The target was the molybdopterin synthase sulfur carrier subunit from Chloroflexota.

Target sequence: MCYTRRMKIYIRYFASLREITGRGEETLDVPEETSIATARTELIARYPGLQPIMQRCISAVNRHYVDAETLLQDGDELVFIPPMGGGVLREDRG

Starting antibody Fv, numbered sequentially along each chain: VH: QVQLVQSGAEVKKPGSSVKVSCKASGRTFAYFEISWVRQAPGQGLEWMGRIIYIDGKTNYAQKFQGRVTITADKSTSTAYMELSSLRSEDTAVYYCAHTPLFFRTDYFETDWGQGTTVTVSS VL: QSVLTQPPSASGTPGQRVTISCSGSSSNIGSHKVNWYQQLPGTAPKLLIYENNRRPRGVPDRFSGSKSGTSASLAISGLQSEDEADYYCAADESSLNSTVFGGGIKLTVL

The predicted pose of the binder on its target:
Amino acid sequence: MCYTRRMKIYIRYFASLREITGRGEETLDVPEETSIATARTELIARYPGLQPIMQRCISAVNRHYVDAETLLQDGDELVFIPPMGGGVLREDRG
Amino acid sequence: QVQLVQSGAEVKKPGSSVKVSCKASGRTFAYFEISWVRQAPGQGLEWMGRIIYIDGKTNYAQKFQGRVTITADKSTSTAYMELSSLRSEDTAVYYCAHTPLFFRTDYFETDWGQGTTVTVSS
Amino acid sequence: QSVLTQPPSASGTPGQRVTISCSGSSSNIGSHKVNWYQQLPGTAPKLLIYENNRRPRGVPDRFSGSKSGTSASLAISGLQSEDEADYYCAADESSLNSTVFGGGIKLTVL
Repeated sequence: MCYTRRMKIYIRYFASLREITGRGEETLDVPEETSIATARTELIARYPGLQPIMQRCISAVNRHYVDAETLLQDGDELVFIPPMGGGVLREDRG
Repeated sequence: QVQLVQSGAEVKKPGSSVKVSCKASGRTFAYFEISWVRQAPGQGLEWMGRIIYIDGKTNYAQKFQGRVTITADKSTSTAYMELSSLRSEDTAVYYCAHTPLFFRTDYFETDWGQGTTVTVSS
Repeated sequence: QSVLTQPPSASGTPGQRVTISCSGSSSNIGSHKVNWYQQLPGTAPKLLIYENNRRPRGVPDRFSGSKSGTSASLAISGLQSEDEADYYCAADESSLNSTVFGGGIKLTVL
């Protein structure tokens, strides 16, 4: 089995994700060719409280919305964007 | 898409403060950055600072640190910029600009307010 | 003094292609995306190019942007009289935790 190269991904947390993780940001060290879906699974393993809301999040990489199959690259900023209806504040619809 | 309406022109004396408002039409834009940029007569654009609606995080240009305060009221979709200890060189047009934190591939625009003229004279 | 350097003026005739430059450093253009703004006389600035070379909806494709190293360029092909305006480059600046603008360039259409 060969895990030859690793990379650093910068995670930012907003709203309920920040509350659940207790931080606004962190760095994730992952194998090359890690997908967003795989990164999501790793974060849920670390913070089980993310599981209910993470299914409803939209993913963005370097400020662009992307789908979950997107492969990450070294130095990428990954953000999971929770639905605003999950918080106490009304957003865009209000 | 988003229309930004700023408060009206102000004439101020040196040493006083000014607070300019920037109201976005429609609803709260939690995933937006609001920037403030000024332009003195005959001069270029000068970035003053920004605020991110959802977490209230601000960054200020070093030149204005200690004199500028940027705030946002999510319930009214209004951002504010207050500049204190005014001097004659603060005479300028003050603009707000809204930028989405995250972009859609085929639907992205930054909106600017119409500008607010602040004149500082004795 | 502007952190990003632009020539103070440029000119062209209708139909020509004009290239407008913006020079910075590794801590701004070299590390960050470049935006371009158009400011028509007496109006607020308008975003013309973002992320080095992307056009917002409604900006004609005769406007294009590029970046190489610590410099950025805006090209305007098929120059038209309504392109007469001030043009500003902008980028984040790591050493200042802020956004910096070029000094602006006045484009005259002859």

All structures and outcomes here were computed, and none was measured.

## Variant 1

Heavy-chain F103→Y, in CDR-H3, ranked better than the start and became the running best. Both rings lay against target R63 and H64, with the same backbone hydrogen bonds to R63 and Y65. The pose shifted and heavy-chain T105 gained a hydrogen bond to target H64, so the benefit may have been indirect.

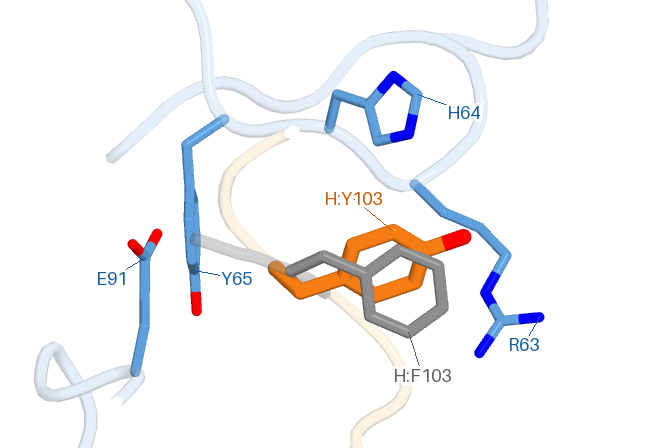
Heavy-chain F103→Y, with the old side chain in gray laid onto the new pose, the new one in orange, and target R63, H64, Y65 and E91 in blue. Here and below, any dashes link polar atoms that lie close in one sampled model; the text counts only contacts that most of the models share.

## Variant 2

Heavy-chain F29→Y, in CDR-H1, was predicted to be tolerated without gain and was not kept. Phenylalanine had rested on target G87 and V88, whereas tyrosine hydrogen-bonded to Y65 and leaned on R90. The two arrangements were apparently of similar value.

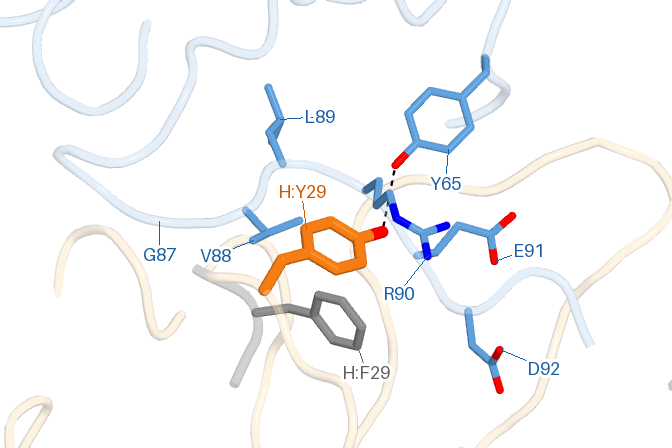
Heavy-chain F29→Y with target Y65 and G87 through D92.

## Variant 3

Heavy-chain T105→Y, in CDR-H3, ranked level with the running best, which stood. Tyrosine stayed against target H64 but lost threonine's hydrogen bond to it. The broader ring surface may have compensated.

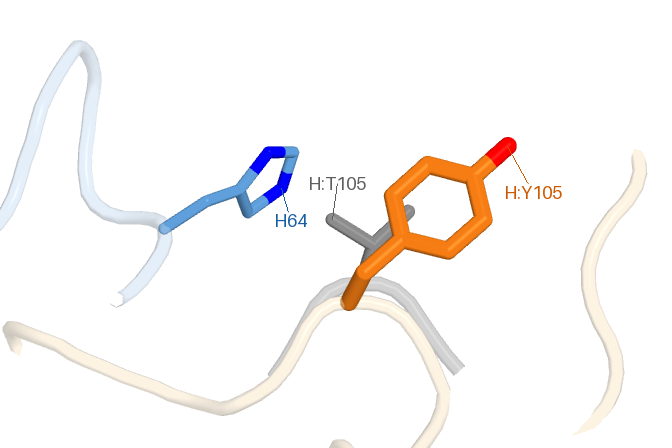
Heavy-chain T105→Y beside target H64.

## Variant 4

Heavy-chain T105→D was neither favored nor disfavored by the calculation and was set aside. In a shifted pose, aspartate retained a hydrogen bond to target H64 but gave up threonine's packing. Together with variant 3, this suggested that either kind of contact sufficed.

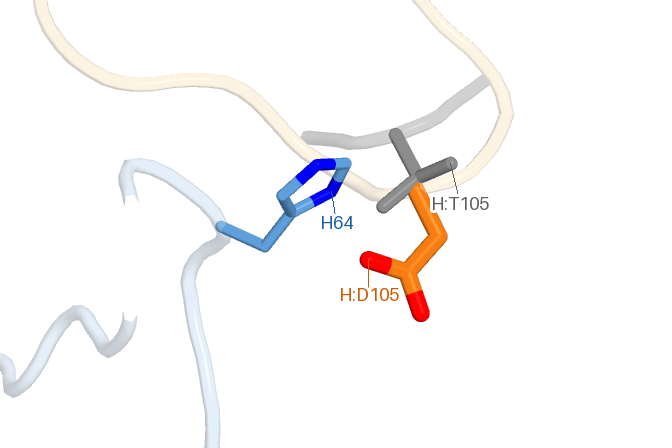
Heavy-chain T105→D beside target H64.

## Variant 5

Heavy-chain D55→W in CDR-H2 and F102→L in CDR-H3 together ranked far worse than the running best. D55 had only grazed target F14 and R18, while F102 had nestled among F14, A60, R63, Y65, V79 and I81. The variant could not be placed reliably, and this pair alone could not show which substitution was responsible.

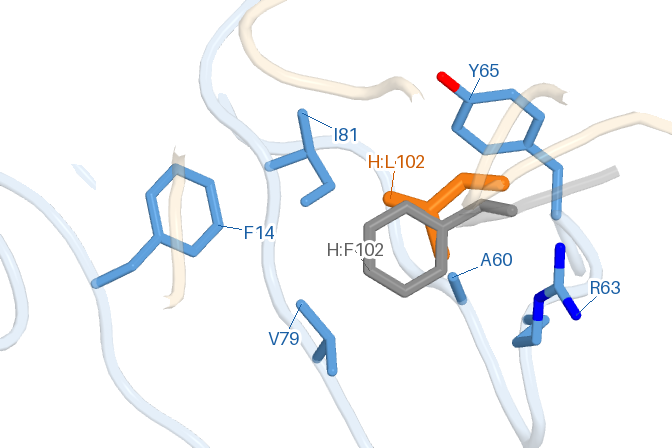
Heavy-chain F102→L with target F14, A60, R63, Y65, V79 and I81.

## Variant 6

Heavy-chain F102→L alone was predicted to bind far worse, again with no dependable pose. This substitution was therefore enough to cause a loss like that of variant 5. Leucine is hydrophobic but lacks the flat ring that probably filled this largely nonpolar pocket and suited target F14 and Y65.

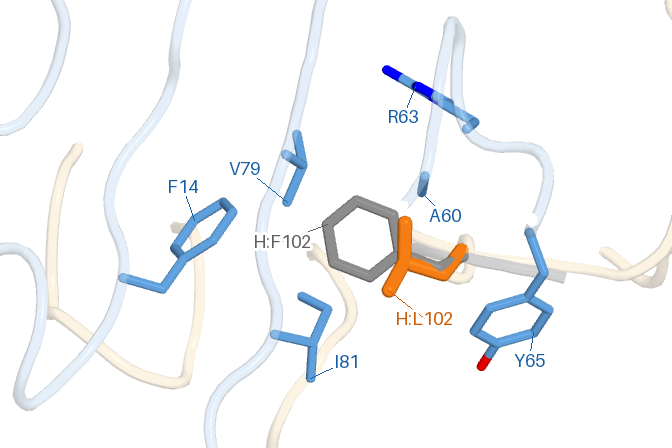
Heavy-chain F102→L among target F14, A60, R63, Y65, V79 and I81.

## Variant 7

Heavy-chain F102→N was strongly disfavored by the calculation. The complex was too uncertain to assign new contacts. A small polar amide, which is costly to remove from water, was probably a poor replacement for the ring against target A60, V79 and I81.

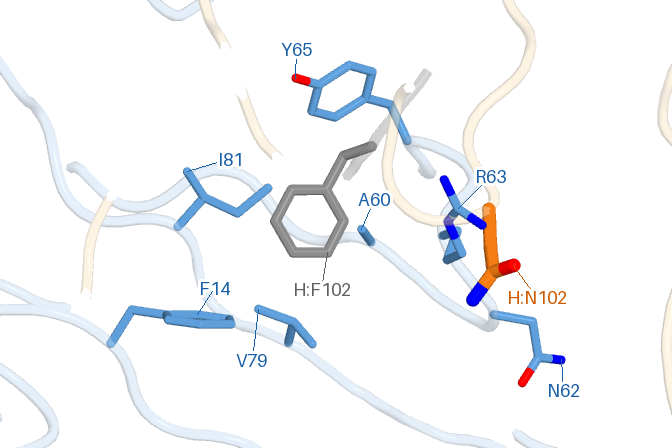
Heavy-chain F102→N laid onto the earlier pose, with target F14, A60, R63, Y65, V79 and I81.

## Variant 8

Heavy-chain L101→E and F102→W, neighbors in CDR-H3, were predicted to be severely damaging together. L101 had hydrogen-bonded through its backbone to target R63, but the variant had no trustworthy pose for comparison. Tryptophan may have crowded the pocket, or glutamate may have brought charge too near a nonpolar surface; the effects were not separated.

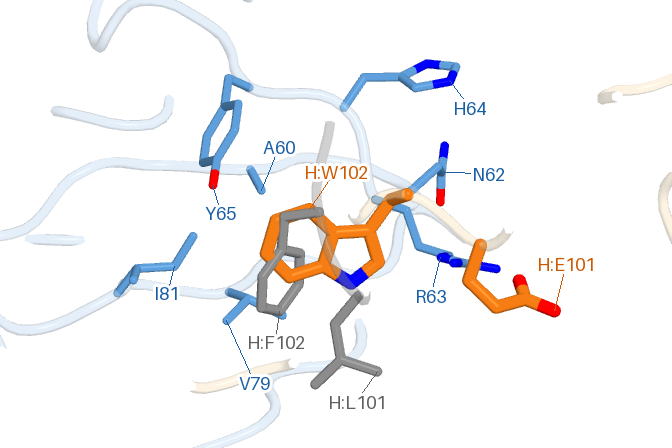
Heavy-chain L101→E and F102→W laid onto the earlier pose, with target A60, N62 through Y65, V79 and I81.

## Variant 9

Heavy-chain Y103→L ranked far worse than the running best. Tyrosine had paired its backbone with target R63 and Y65 while lying against R63 and H64, and the leucine variant yielded no credible placement. Leucine can form the same backbone bonds, so the aromatic ring probably helped hold this segment in position.

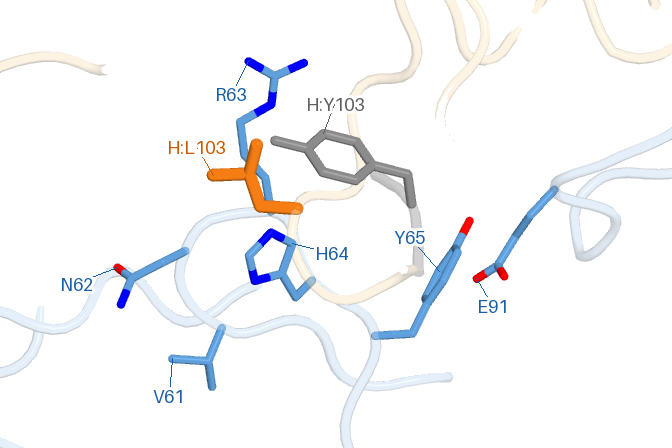
Heavy-chain Y103→L laid onto the earlier pose, with target V61 through Y65 and E91.

## Variant 10

Heavy-chain Y31→L in CDR-H1, combined with F102→I, was predicted to bind far worse, leaving variant 1 as the running best. In a shifted pose, L31 still met target F14, I81 and M84 but lacked tyrosine's hydrogen bond to the P82 backbone. Heavy-chain I102 kept most of the pocket contacts but no longer reached target F14. Either loss could have contributed.

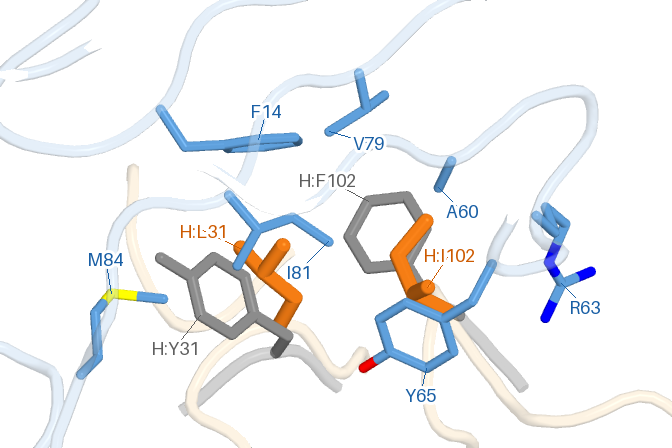
Heavy-chain Y31→L and F102→I with target F14, A60, R63, Y65, V79, I81 and M84.

## Variant 11

Heavy-chain K57→D, in CDR-H2, was predicted to be advantageous and became the running best. Lysine had made no consistent contact, whereas aspartate brushed target R12 in a shifted pose. Removing a positive charge near that arginine may have helped, although so faint a contact explained little.

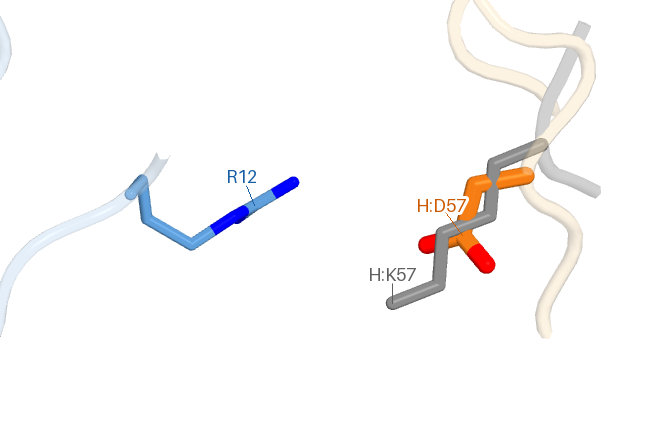
Heavy-chain K57→D near target R12.

## Variant 12

Heavy-chain D57→I, together with the reversion Y103→F, was favored by the calculation, and both were carried forward. I57 lightly touched target R18 in place of R12, and F103 retained tyrosine's contacts. As the pose moved, heavy-chain D55 gained a hydrogen bond to the backbone of target A15, while heavy-chain I54 lost its contact with target F14. Neither substitution could be credited alone for this step, but a negative charge at position 57 was evidently unnecessary.

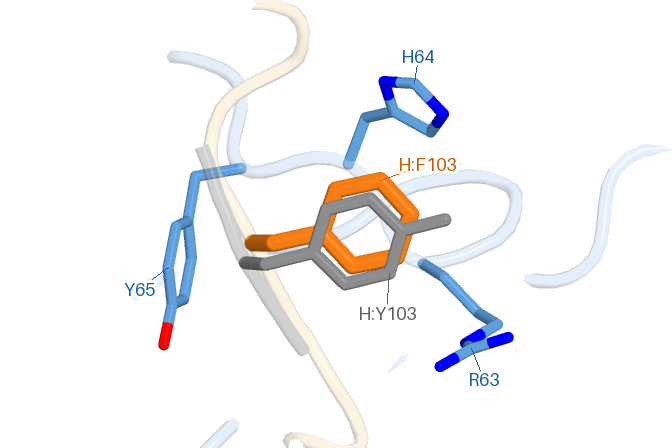
Heavy-chain Y103→F with target R63, H64 and Y65.

## Variant 13

Heavy-chain I52→S, in CDR-H2, ranked far worse than the new running best. Isoleucine had sat against target F14, and with serine the binding geometry was uncertain. The small polar side chain presumably removed hydrophobic cover from the target ring also contacted by heavy-chain Y31 and F102.

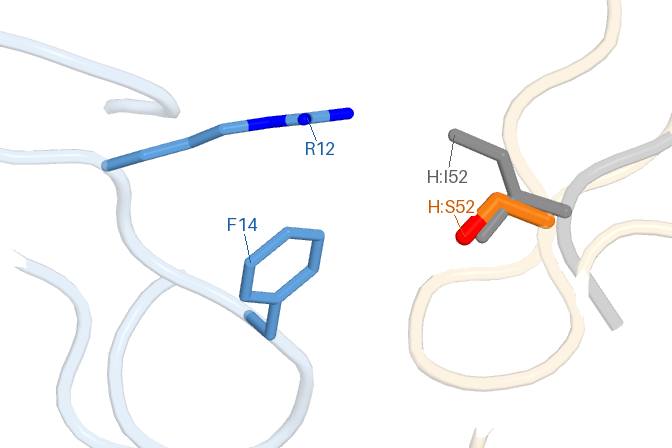
Heavy-chain I52→S with target R12 and F14.

## Variant 14

Heavy-chain R50→Y, in CDR-H2, was predicted to be highly damaging. Arginine had held no persistent contact with the target, and the variant gave no reliable pose, so contacts did not explain the loss. R50 may have supported the shape of the antibody's own loops.

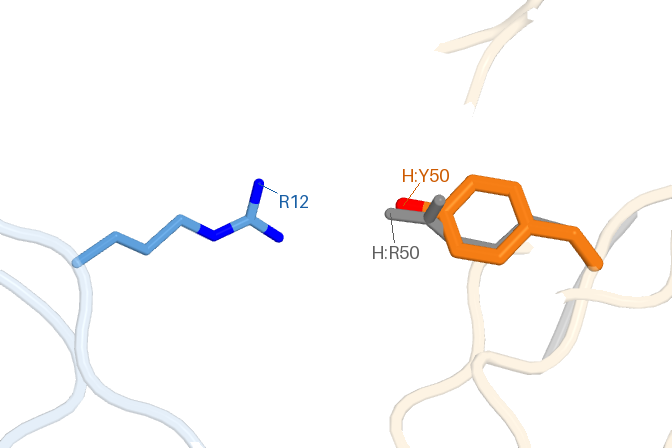
Heavy-chain R50→Y laid onto the earlier pose, with target R12.

## Variant 15

Heavy-chain R27→Y, in CDR-H1, ranked about the same as the running best and was not adopted. Arginine had stood near the similarly charged target R90, which tyrosine only skimmed in a shifted pose. Removing the apparent repulsion brought no clear gain, perhaps because it had cost little.

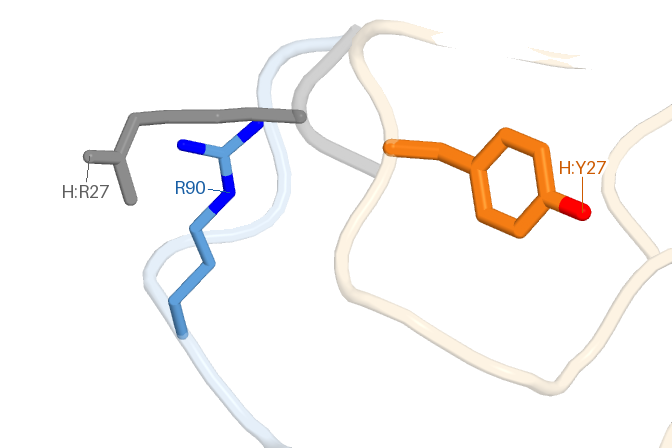
Heavy-chain R27→Y with target R90, the old binder laid onto the new pose.

## Variant 16

Heavy-chain P100→V and F103→W, both in CDR-H3, were heavily disfavored by the calculation. The P100 backbone had hydrogen-bonded to target R63, and F103 had run along R63 through Y65; the variant's contacts could not be established. Losing proline may have loosened the loop, or tryptophan may have been too bulky, but neither was tested alone.

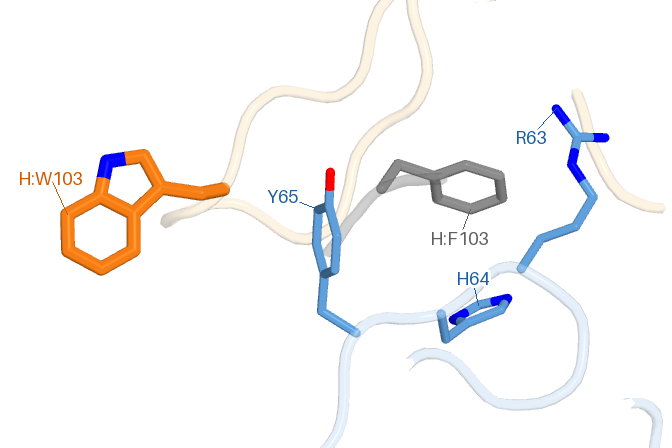
Heavy-chain F103→W laid onto the earlier pose, with target R63, H64 and Y65.

## The final design and the target's preferences

The best design overall was variant 12: VH: QVQLVQSGAEVKKPGSSVKVSCKASGRTFAYFEISWVRQAPGQGLEWMGRIIYIDGITNYAQKFQGRVTITADKSTSTAYMELSSLRSEDTAVYYCAHTPLFFRTDYFETDWGQGTTVTVSS VL: QSVLTQPPSASGTPGQRVTISCSGSSSNIGSHKVNWYQQLPGTAPKLLIYENNRRPRGVPDRFSGSKSGTSASLAISGLQSEDEADYYCAADESSLNSTVFGGGIKLTVL

It ranked far better than the start and had a confidently predicted interface. Because heavy-chain position 103 had returned to phenylalanine, the only net substitution was heavy-chain K57→I. Its marginal contact did not explain so large a gain, which may have come through the altered pose.

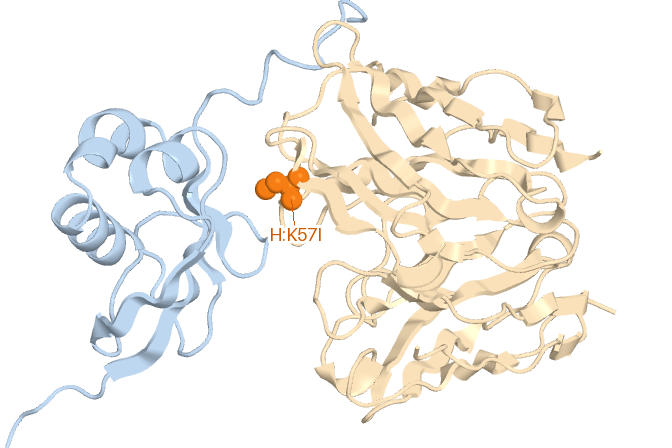
The whole final complex, with the target in pale blue, the binder in pale orange and heavy-chain K57→I as orange spheres.

The predictions favored an interface centered on CDR-H3. Heavy-chain F102 occupied the pocket lined by target F14, A60, R63, Y65, V79 and I81, and every variant that replaced it ranked far worse. Heavy-chain P100, L101 and F103 made backbone hydrogen bonds to target R63, with F103 also bonding to Y65. Position 103 accepted phenylalanine or tyrosine. Target H64 was held by light-chain E51 and heavy-chain T105, where tyrosine and aspartate were also tolerated.

Around target F14, the favored design placed aromatic heavy-chain Y31 and hydrophobic I52. At heavy-chain position 57, both aspartate and isoleucine were preferred to lysine, suggesting that positive charge there was best avoided near target R12 and R18. Heavy-chain positions 27 and 29 accepted tyrosine without benefit.

Within the heavy chain, the predictions argued against leucine at 102 or 103, small polar residues at 52 or 102, and tyrosine in place of R50. Tryptophan at 102 or 103 and leucine at 31 appeared only in disfavored pairs, so the case against each was less certain.